Student: A tryptophan sits in a strand at the binding site of this target, a cupin domain-containing protein from Aliamphritea.

The target sequence is: MAIFKMAGVQRAVTEALDDWGDTPVPEDGPASKLRGLAQTFDDDRVEVGVWEASPGRWRRQIEQAEMCYFLAGHCSYTDEAGVTTDIRAGDLLYFPANSLGIWEIHQPSRKVFIVHQ

The starting minibinder is: DEEIEVPMSEDLAEQIFELLLRARPSMGRRRARRALRRVLEFLAKRFPHEGLNAIRKKVFRLRVEGNTIYVYYRFRGELEVQAIPIN

Structure prediction before any mutation:
């Protein structure tokens, strides 16, 4: 099986990313606009990509575990216990499976990610 | 009972909303928005990184029957159906 490479994820201009559209269920204001590129493997059990979000706020409801690394921007994540994690370029995050919380994007932010079943 | 094939070029949220109002005219716009939110919450959980434009490419049919909307979508190479109450 050949390796996969997504070149230039940090340097890509916003317009080079696919228009994924608005977050489906925004909270308290305009929806974040999402852009990205992604590839799936192992019958879609693994997804790898780059993701970019404009300012906005929404509830993150994800069943899969996720690791991500932020390339740019400023956002925060508030978990169900009310603990807020501040997130900036250079930060690596791990979300356990079935994490629930509130994303708030303060400045346009870009991350690379892997989600895994 | 109403059904649509979801076109690639149309706003998915608008398509769901209009289908709900057409299938259940007595529902009213407030209840239709509430049902729409339930569908969108399901899709956001299923496709956690994607916005409505990307999710639209995975949903290919919507059907309302009685008090239920059925969402037909592609997931992990398979065709799936999710039943969501609209009351």
């Amino acid at each position: 099986m050949a390796i996969f490479k997504m070149a230039g994820v940090q340097r890509a201009v916003t317009e080079a990313l696919d228009d994924w559209g608005d977050t489906p269920v925004p909270e308290d204001g305009p929806a974040s606009k999402l852009r990205g590129l992604a590839q799936t493997f192992d019958d879609d059990r693994v997804e790898v990509g780059v993701w970019e979000a404009s300012p906005g706020r929404w509830r993150r409801q994800i069943e899969q575990a996720e690791m991500c690394y932020f390339l740019a921007g400023h956002c925060s994540y508030t978990d169900e216990a009310g603990v807020t994690t501040d997130i900036r370029a250079g930060d690596l995050l791990y979300f356990p499976a079935n994490s629930l919380g509130i994303w708030e994007i303060h400045q346009p932010s870009r991350k690379v990610f892997i989600v895994h079943q | 009972d109403e059904e649509i094939e979801v076109p690639m070029s149309e706003d998915l949220a608008e398509q769901i909303f209009e289908l709900l109002l057409r299938a259940r005219p007595s529902m009213g716009r407030r209840r239709a928005r509430r049902a729409l939110r339930r569908v969108l919450e399901f899709l956001a959980k299923r496709f956690p990184h994607e916005g409505l434009n990307a999710i639209r490419k995975k949903v290919f049919r919507l059907r309302v029957e009685g008090n239920t909307i059925y969402v037909y979508y592609r997931f992990r190479g398979e065709l799936e159906v999710q039943a969501i109450p609209i009351n």

How do they meet?

Tutor: That tryptophan, target W20, makes backbone hydrogen bonds with binder residues 51 to 54, where a loop enters helix 3. Binder H49 reaches target W51, E66, K111 and F113, while helix 2 lies against target P24, V25, Q61 and E63. All structures and binding effects here are computed, not measured.

Student: The first trial swaps K45E and G51E into the binder. What happens?

Tutor: Predicted affinity falls sharply, leaving no reliable pose. Binder K45 had rested against target Q61 and E63, and G51 bonded to target W20. Glutamate may repel E63 or crowd the glycine's place in the loop.

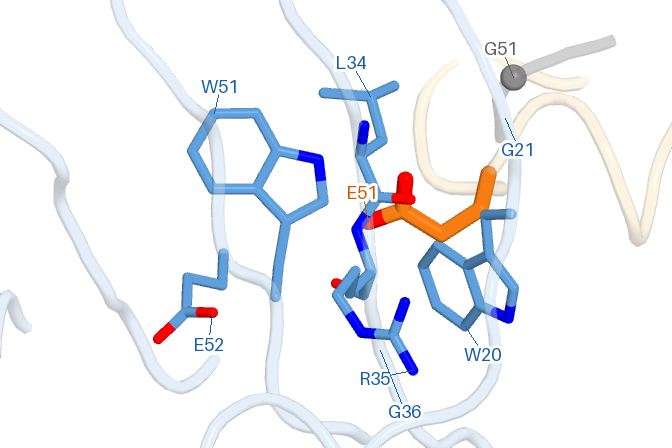
G51E overlaid on the earlier pose near target W20 and L34, with the old side chain gray, the new orange and target residues blue. Dashes in these pictures mark polar contacts in a single prediction; the description keeps to bonds found in a majority of the models.

Student: What about E41P?

Tutor: It greatly weakens predicted binding, and the pose becomes uncertain. Binder E41 touched target V25 from helix 2, which proline probably distorts because it lacks a backbone amide hydrogen.

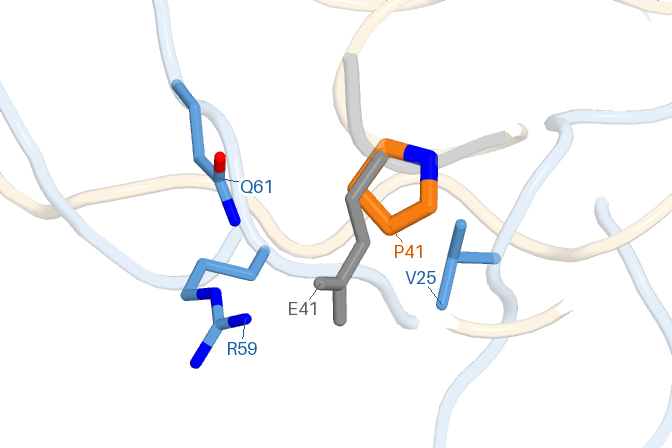
E41P overlaid on the earlier pose near target V25 and Q61.

Student: And R37D, K45M and N53D together?

Tutor: Predicted affinity drops steeply, with no dependable placement. Binder R37 had contacted target V25, K45 met target E63, and N53 hydrogen-bonded to target D19. The swaps make the binder more negative, which plausibly suits this acidic site poorly.

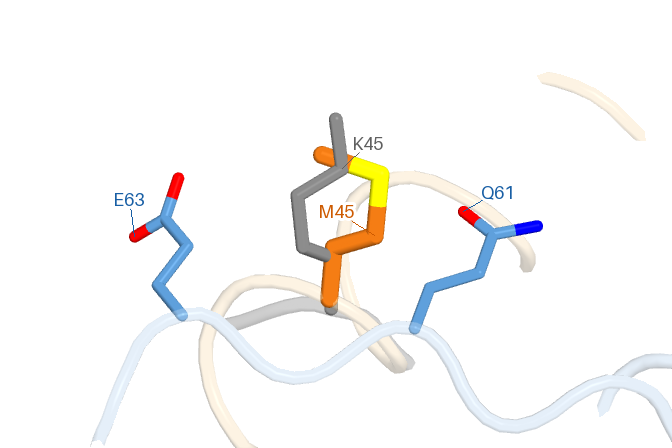
K45M overlaid on the earlier pose near target Q61 and E63.

Student: What does N53K do?

Tutor: Predicted affinity rises, making this the current lead. At the start of helix 3, lysine keeps the backbone bond to target W20 and replaces a hydrogen bond to target D19 with a salt bridge. That pairing of opposite charges likely explains the gain.

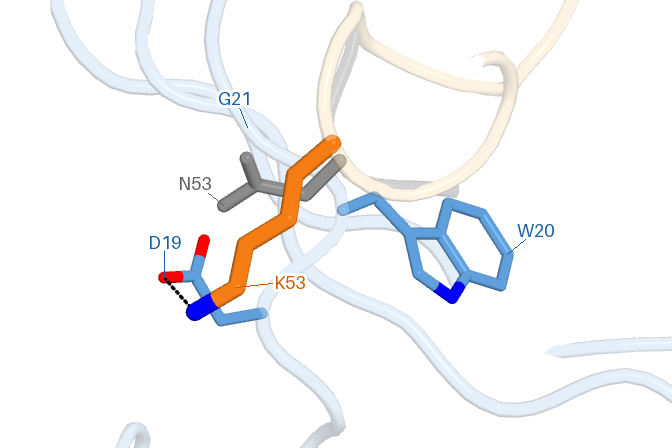
N53K beside target D19, W20 and G21.

Student: Next come E50F, G51L and A54V.

Tutor: They weaken predicted binding greatly, and no clear pose emerges. All three original residues contacted target W20, with G51 and A54 bonding through the backbone. Bulkier side chains may obstruct that close approach.

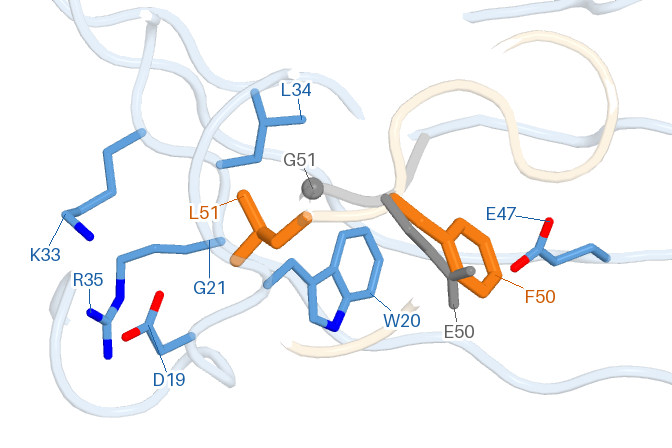
G51L and E50F overlaid on the earlier pose near target W20, L34 and E47.

Student: How do L40A and L52Y fare?

Tutor: Predicted affinity falls a long way, without a trustworthy pose. Both leucines had nestled against target P24. Shrinking one and enlarging the other probably spoils the nonpolar fit around its ring.

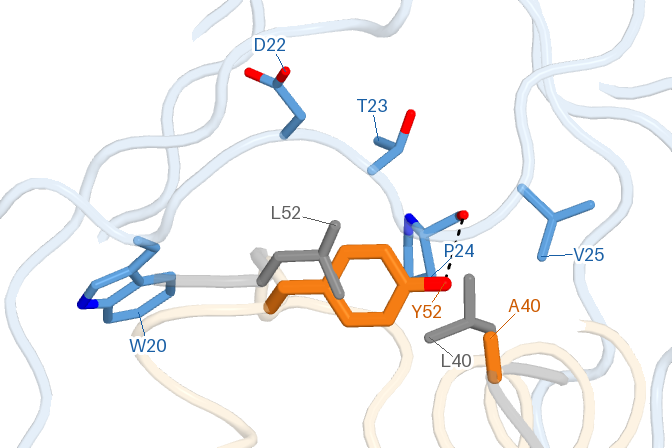
L52Y and L40A near target D22 and P24.

Student: What about K45R with K53N?

Tutor: Predicted affinity falls. Binder R45 still touches target Q61 but loses the salt bridge that K45 makes to target E63 in the current lead. Binder N53 returns to a hydrogen bond with target D19, and the contacts of binder L40 and E50 disappear. Undoing N53K probably accounts for some of the loss.

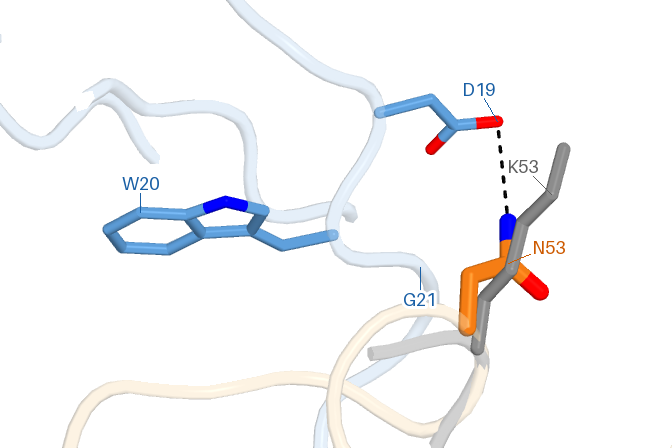
K53N beside target D19, W20 and G21.

Student: And E50Y, L52P and K53R?

Tutor: Modelled binding weakens greatly, and the binder's position is unresolved. Binder L52 had touched target P24 and made a backbone bond to target D22. Proline could disrupt that arrangement, though both other swaps also alter residues meeting target W20.

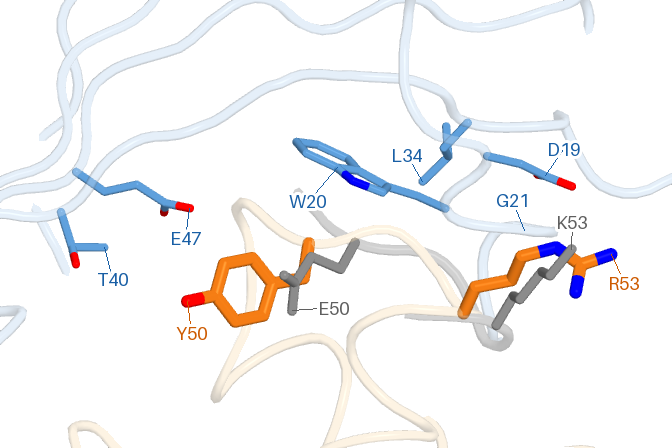
E50Y and K53R overlaid on the earlier pose near target D19, W20 and E47.

Student: The next trial combines K45Q, E50R and Q82E.

Tutor: Predicted affinity rises sharply, and all three join N53K in the current lead. Binder E50 had sat near the similarly negative target E47; arginine forms a salt bridge there while still touching target W20. Binder Q45 trades a salt bridge with target E63 for a hydrogen bond, and position 82, in strand 4, has no lasting contact. Binder H49 gains target I62 but loses a backbone bond to target W51. The charge reversal seems the likeliest cause, but it isn't isolated.

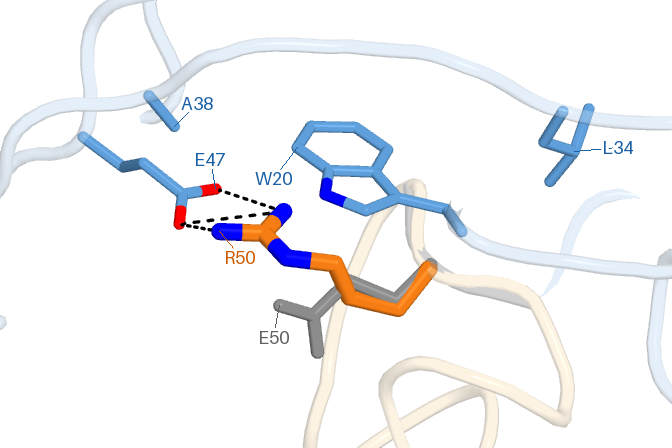
E50R beside target W20 and E47.

Student: What follows from Q45M, R50L and K53Q?

Tutor: They weaken predicted binding. The salt bridges to target E47 and D19 vanish, as does position 45's hydrogen bond to target E63. Binder L50 still touches target W20, and binder R46 gains a bridge to E63, but these apparently don't compensate.

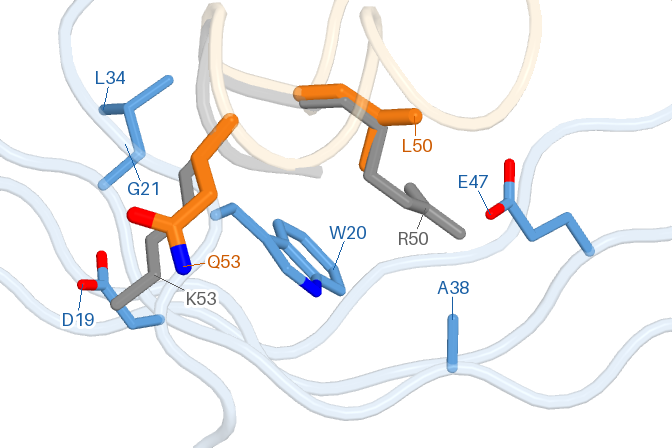
R50L and K53Q near target D19, W20 and E47.

Student: And E41L with E78K?

Tutor: Predicted affinity is about unchanged, so the current lead stays. Leucine keeps the contact with target V25 but gives up target Q61, which binder Q45 picks up. Position 78 makes no stable contact either way. This suggests position 41 needn't be charged.

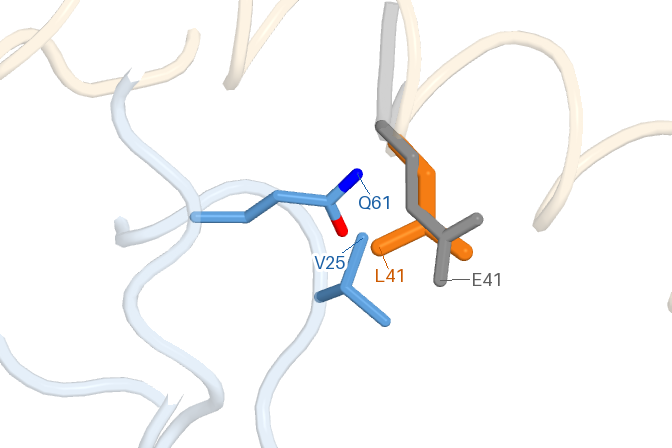
E41L beside target V25 and Q61.

Student: What about P7D and F75H?

Tutor: They strengthen predicted binding, and both enter the current lead. Neither position 7, in a loop, nor 75, in strand 3, consistently touches the target before or after, so the contacts don't explain the gain.

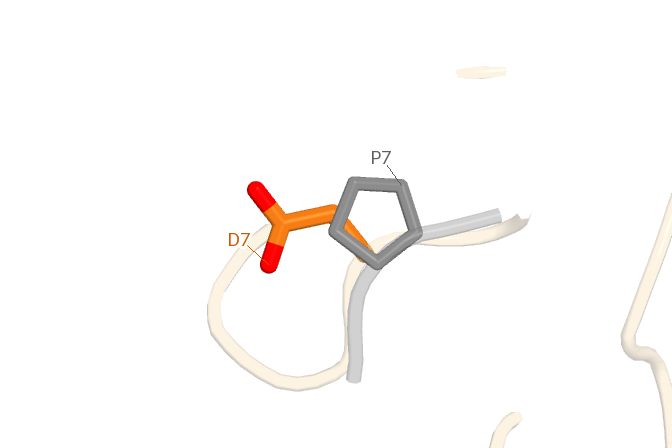
P7D, with no target residue near enough to draw.

Student: How about E41N, Q45I and H49F?

Tutor: Predicted affinity falls. Phenylalanine still lies against target W51 and I62, but cannot make histidine's hydrogen bonds to target E66 and K111. Binder I45 loses the bond to target E63, N41 only grazes target V25, and binder R37 loses a salt bridge to target E27. Any of these losses could contribute.

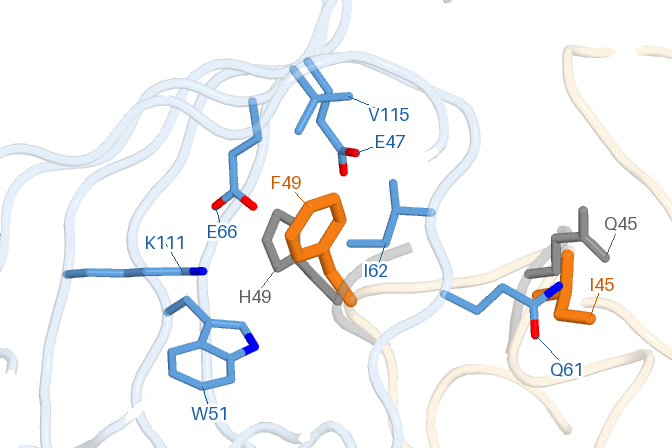
H49F and Q45I near target W51, Q61, E66 and K111.

Student: What happens with L40A and L52V?

Tutor: There is a large fall in predicted affinity. Valine keeps the backbone bonds to target W20 and D22 and still meets target P24, but alanine hardly reaches P24. Both side chains shrink, so poorer packing there is a reasonable inference.

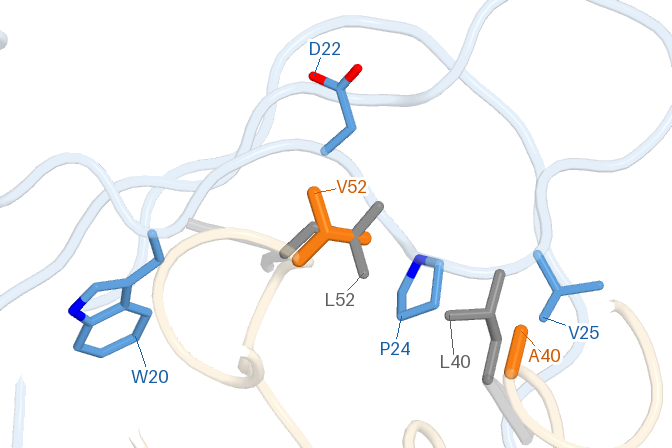
L52V and L40A near target W20, D22 and P24.

Student: And R37L with L40R?

Tutor: Computed binding weakens. Binder L37 loses the salt bridge to target E27 and only brushes target V25. Binder R40 still meets target P24 and adds a hydrogen bond to its backbone, apparently too little to compensate.

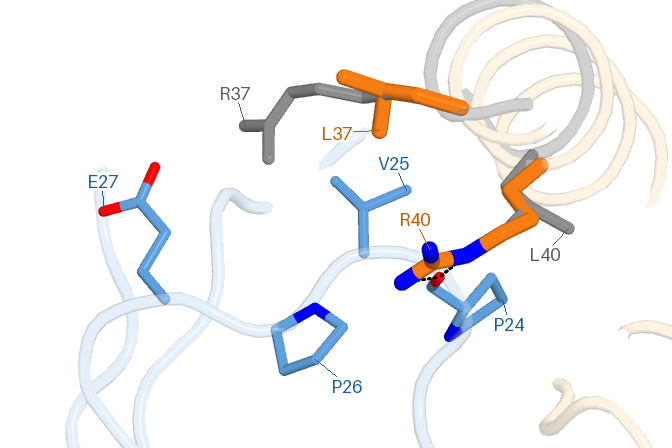
L40R and R37L near target P24, V25 and E27.

Student: What do E41S and R50F do?

Tutor: Predicted affinity falls. Phenylalanine retains contact with target W20 but cannot pair with target E47, and the short serine scarcely reaches target V25. Binder R37 also loses its bridge to target E27, so lost charge pairs and thinner packing may both matter.

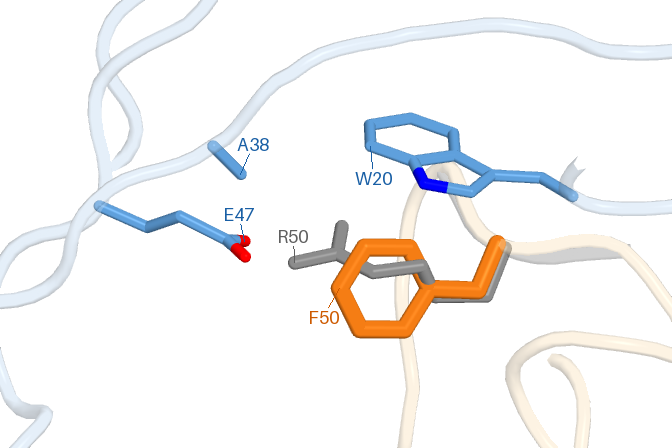
R50F beside target W20, A38 and E47.

Student: And G51R alone?

Tutor: It weakens predicted binding severely, leaving no credible pose. Binder G51 bonds to the backbone of target W20, and there is probably no room for a side chain, or the loop needs glycine's flexibility. Either would also fit the trials containing G51E and G51L.

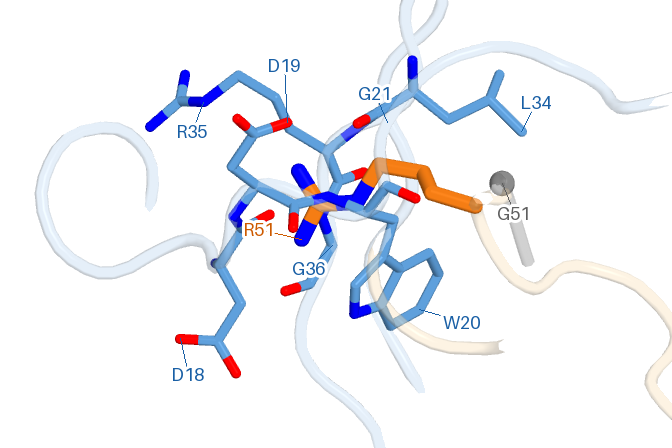
G51R overlaid on the earlier pose near target W20, L34 and R35.

Student: Which design comes out best?

Tutor: The one carrying P7D, K45Q, E50R, N53K, F75H and Q82E, with predicted affinity far above the start and a confidently modelled interface.

Its sequence is: DEEIEVDMSEDLAEQIFELLLRARPSMGRRRARRALRRVLEFLAQRFPHRGLKAIRKKVFRLRVEGNTIYVYYRHRGELEVEAIPIN

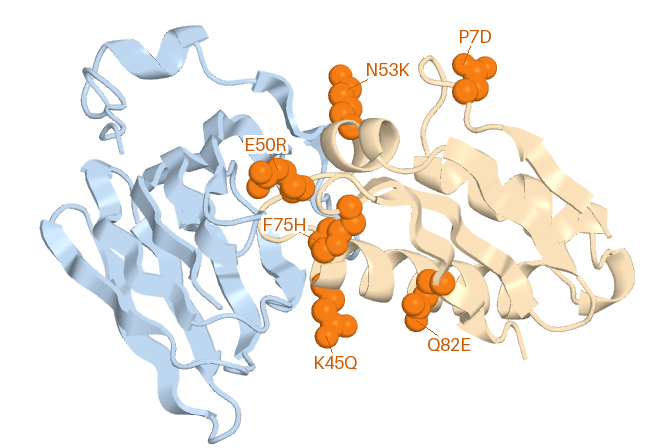
The final complex, with the target pale blue, the binder pale orange and side chains changed from the start as orange spheres.

Student: So what does this target want from a binder?

Tutor: The predictions favor binder residues 51 to 54 bonding closely to the backbone of target W20, with glycine at 51. Around them, they favor positive side chains facing target acids: K53 at D19, R50 at E47 and R37 at E27. They also favor binder leucines at 40 and 52 against target P24, histidine at 49 for target E66 and K111, a hydrogen-bonding residue at 45 for target E63, and enough length at 41 to reach target V25. The preferences for G51 and K53 rest on single swaps, while the others are inferred from combinations.

They disfavor any side chain tried at 51, proline within helix 2, smaller residues around target P24, and negative charge facing the target's acids.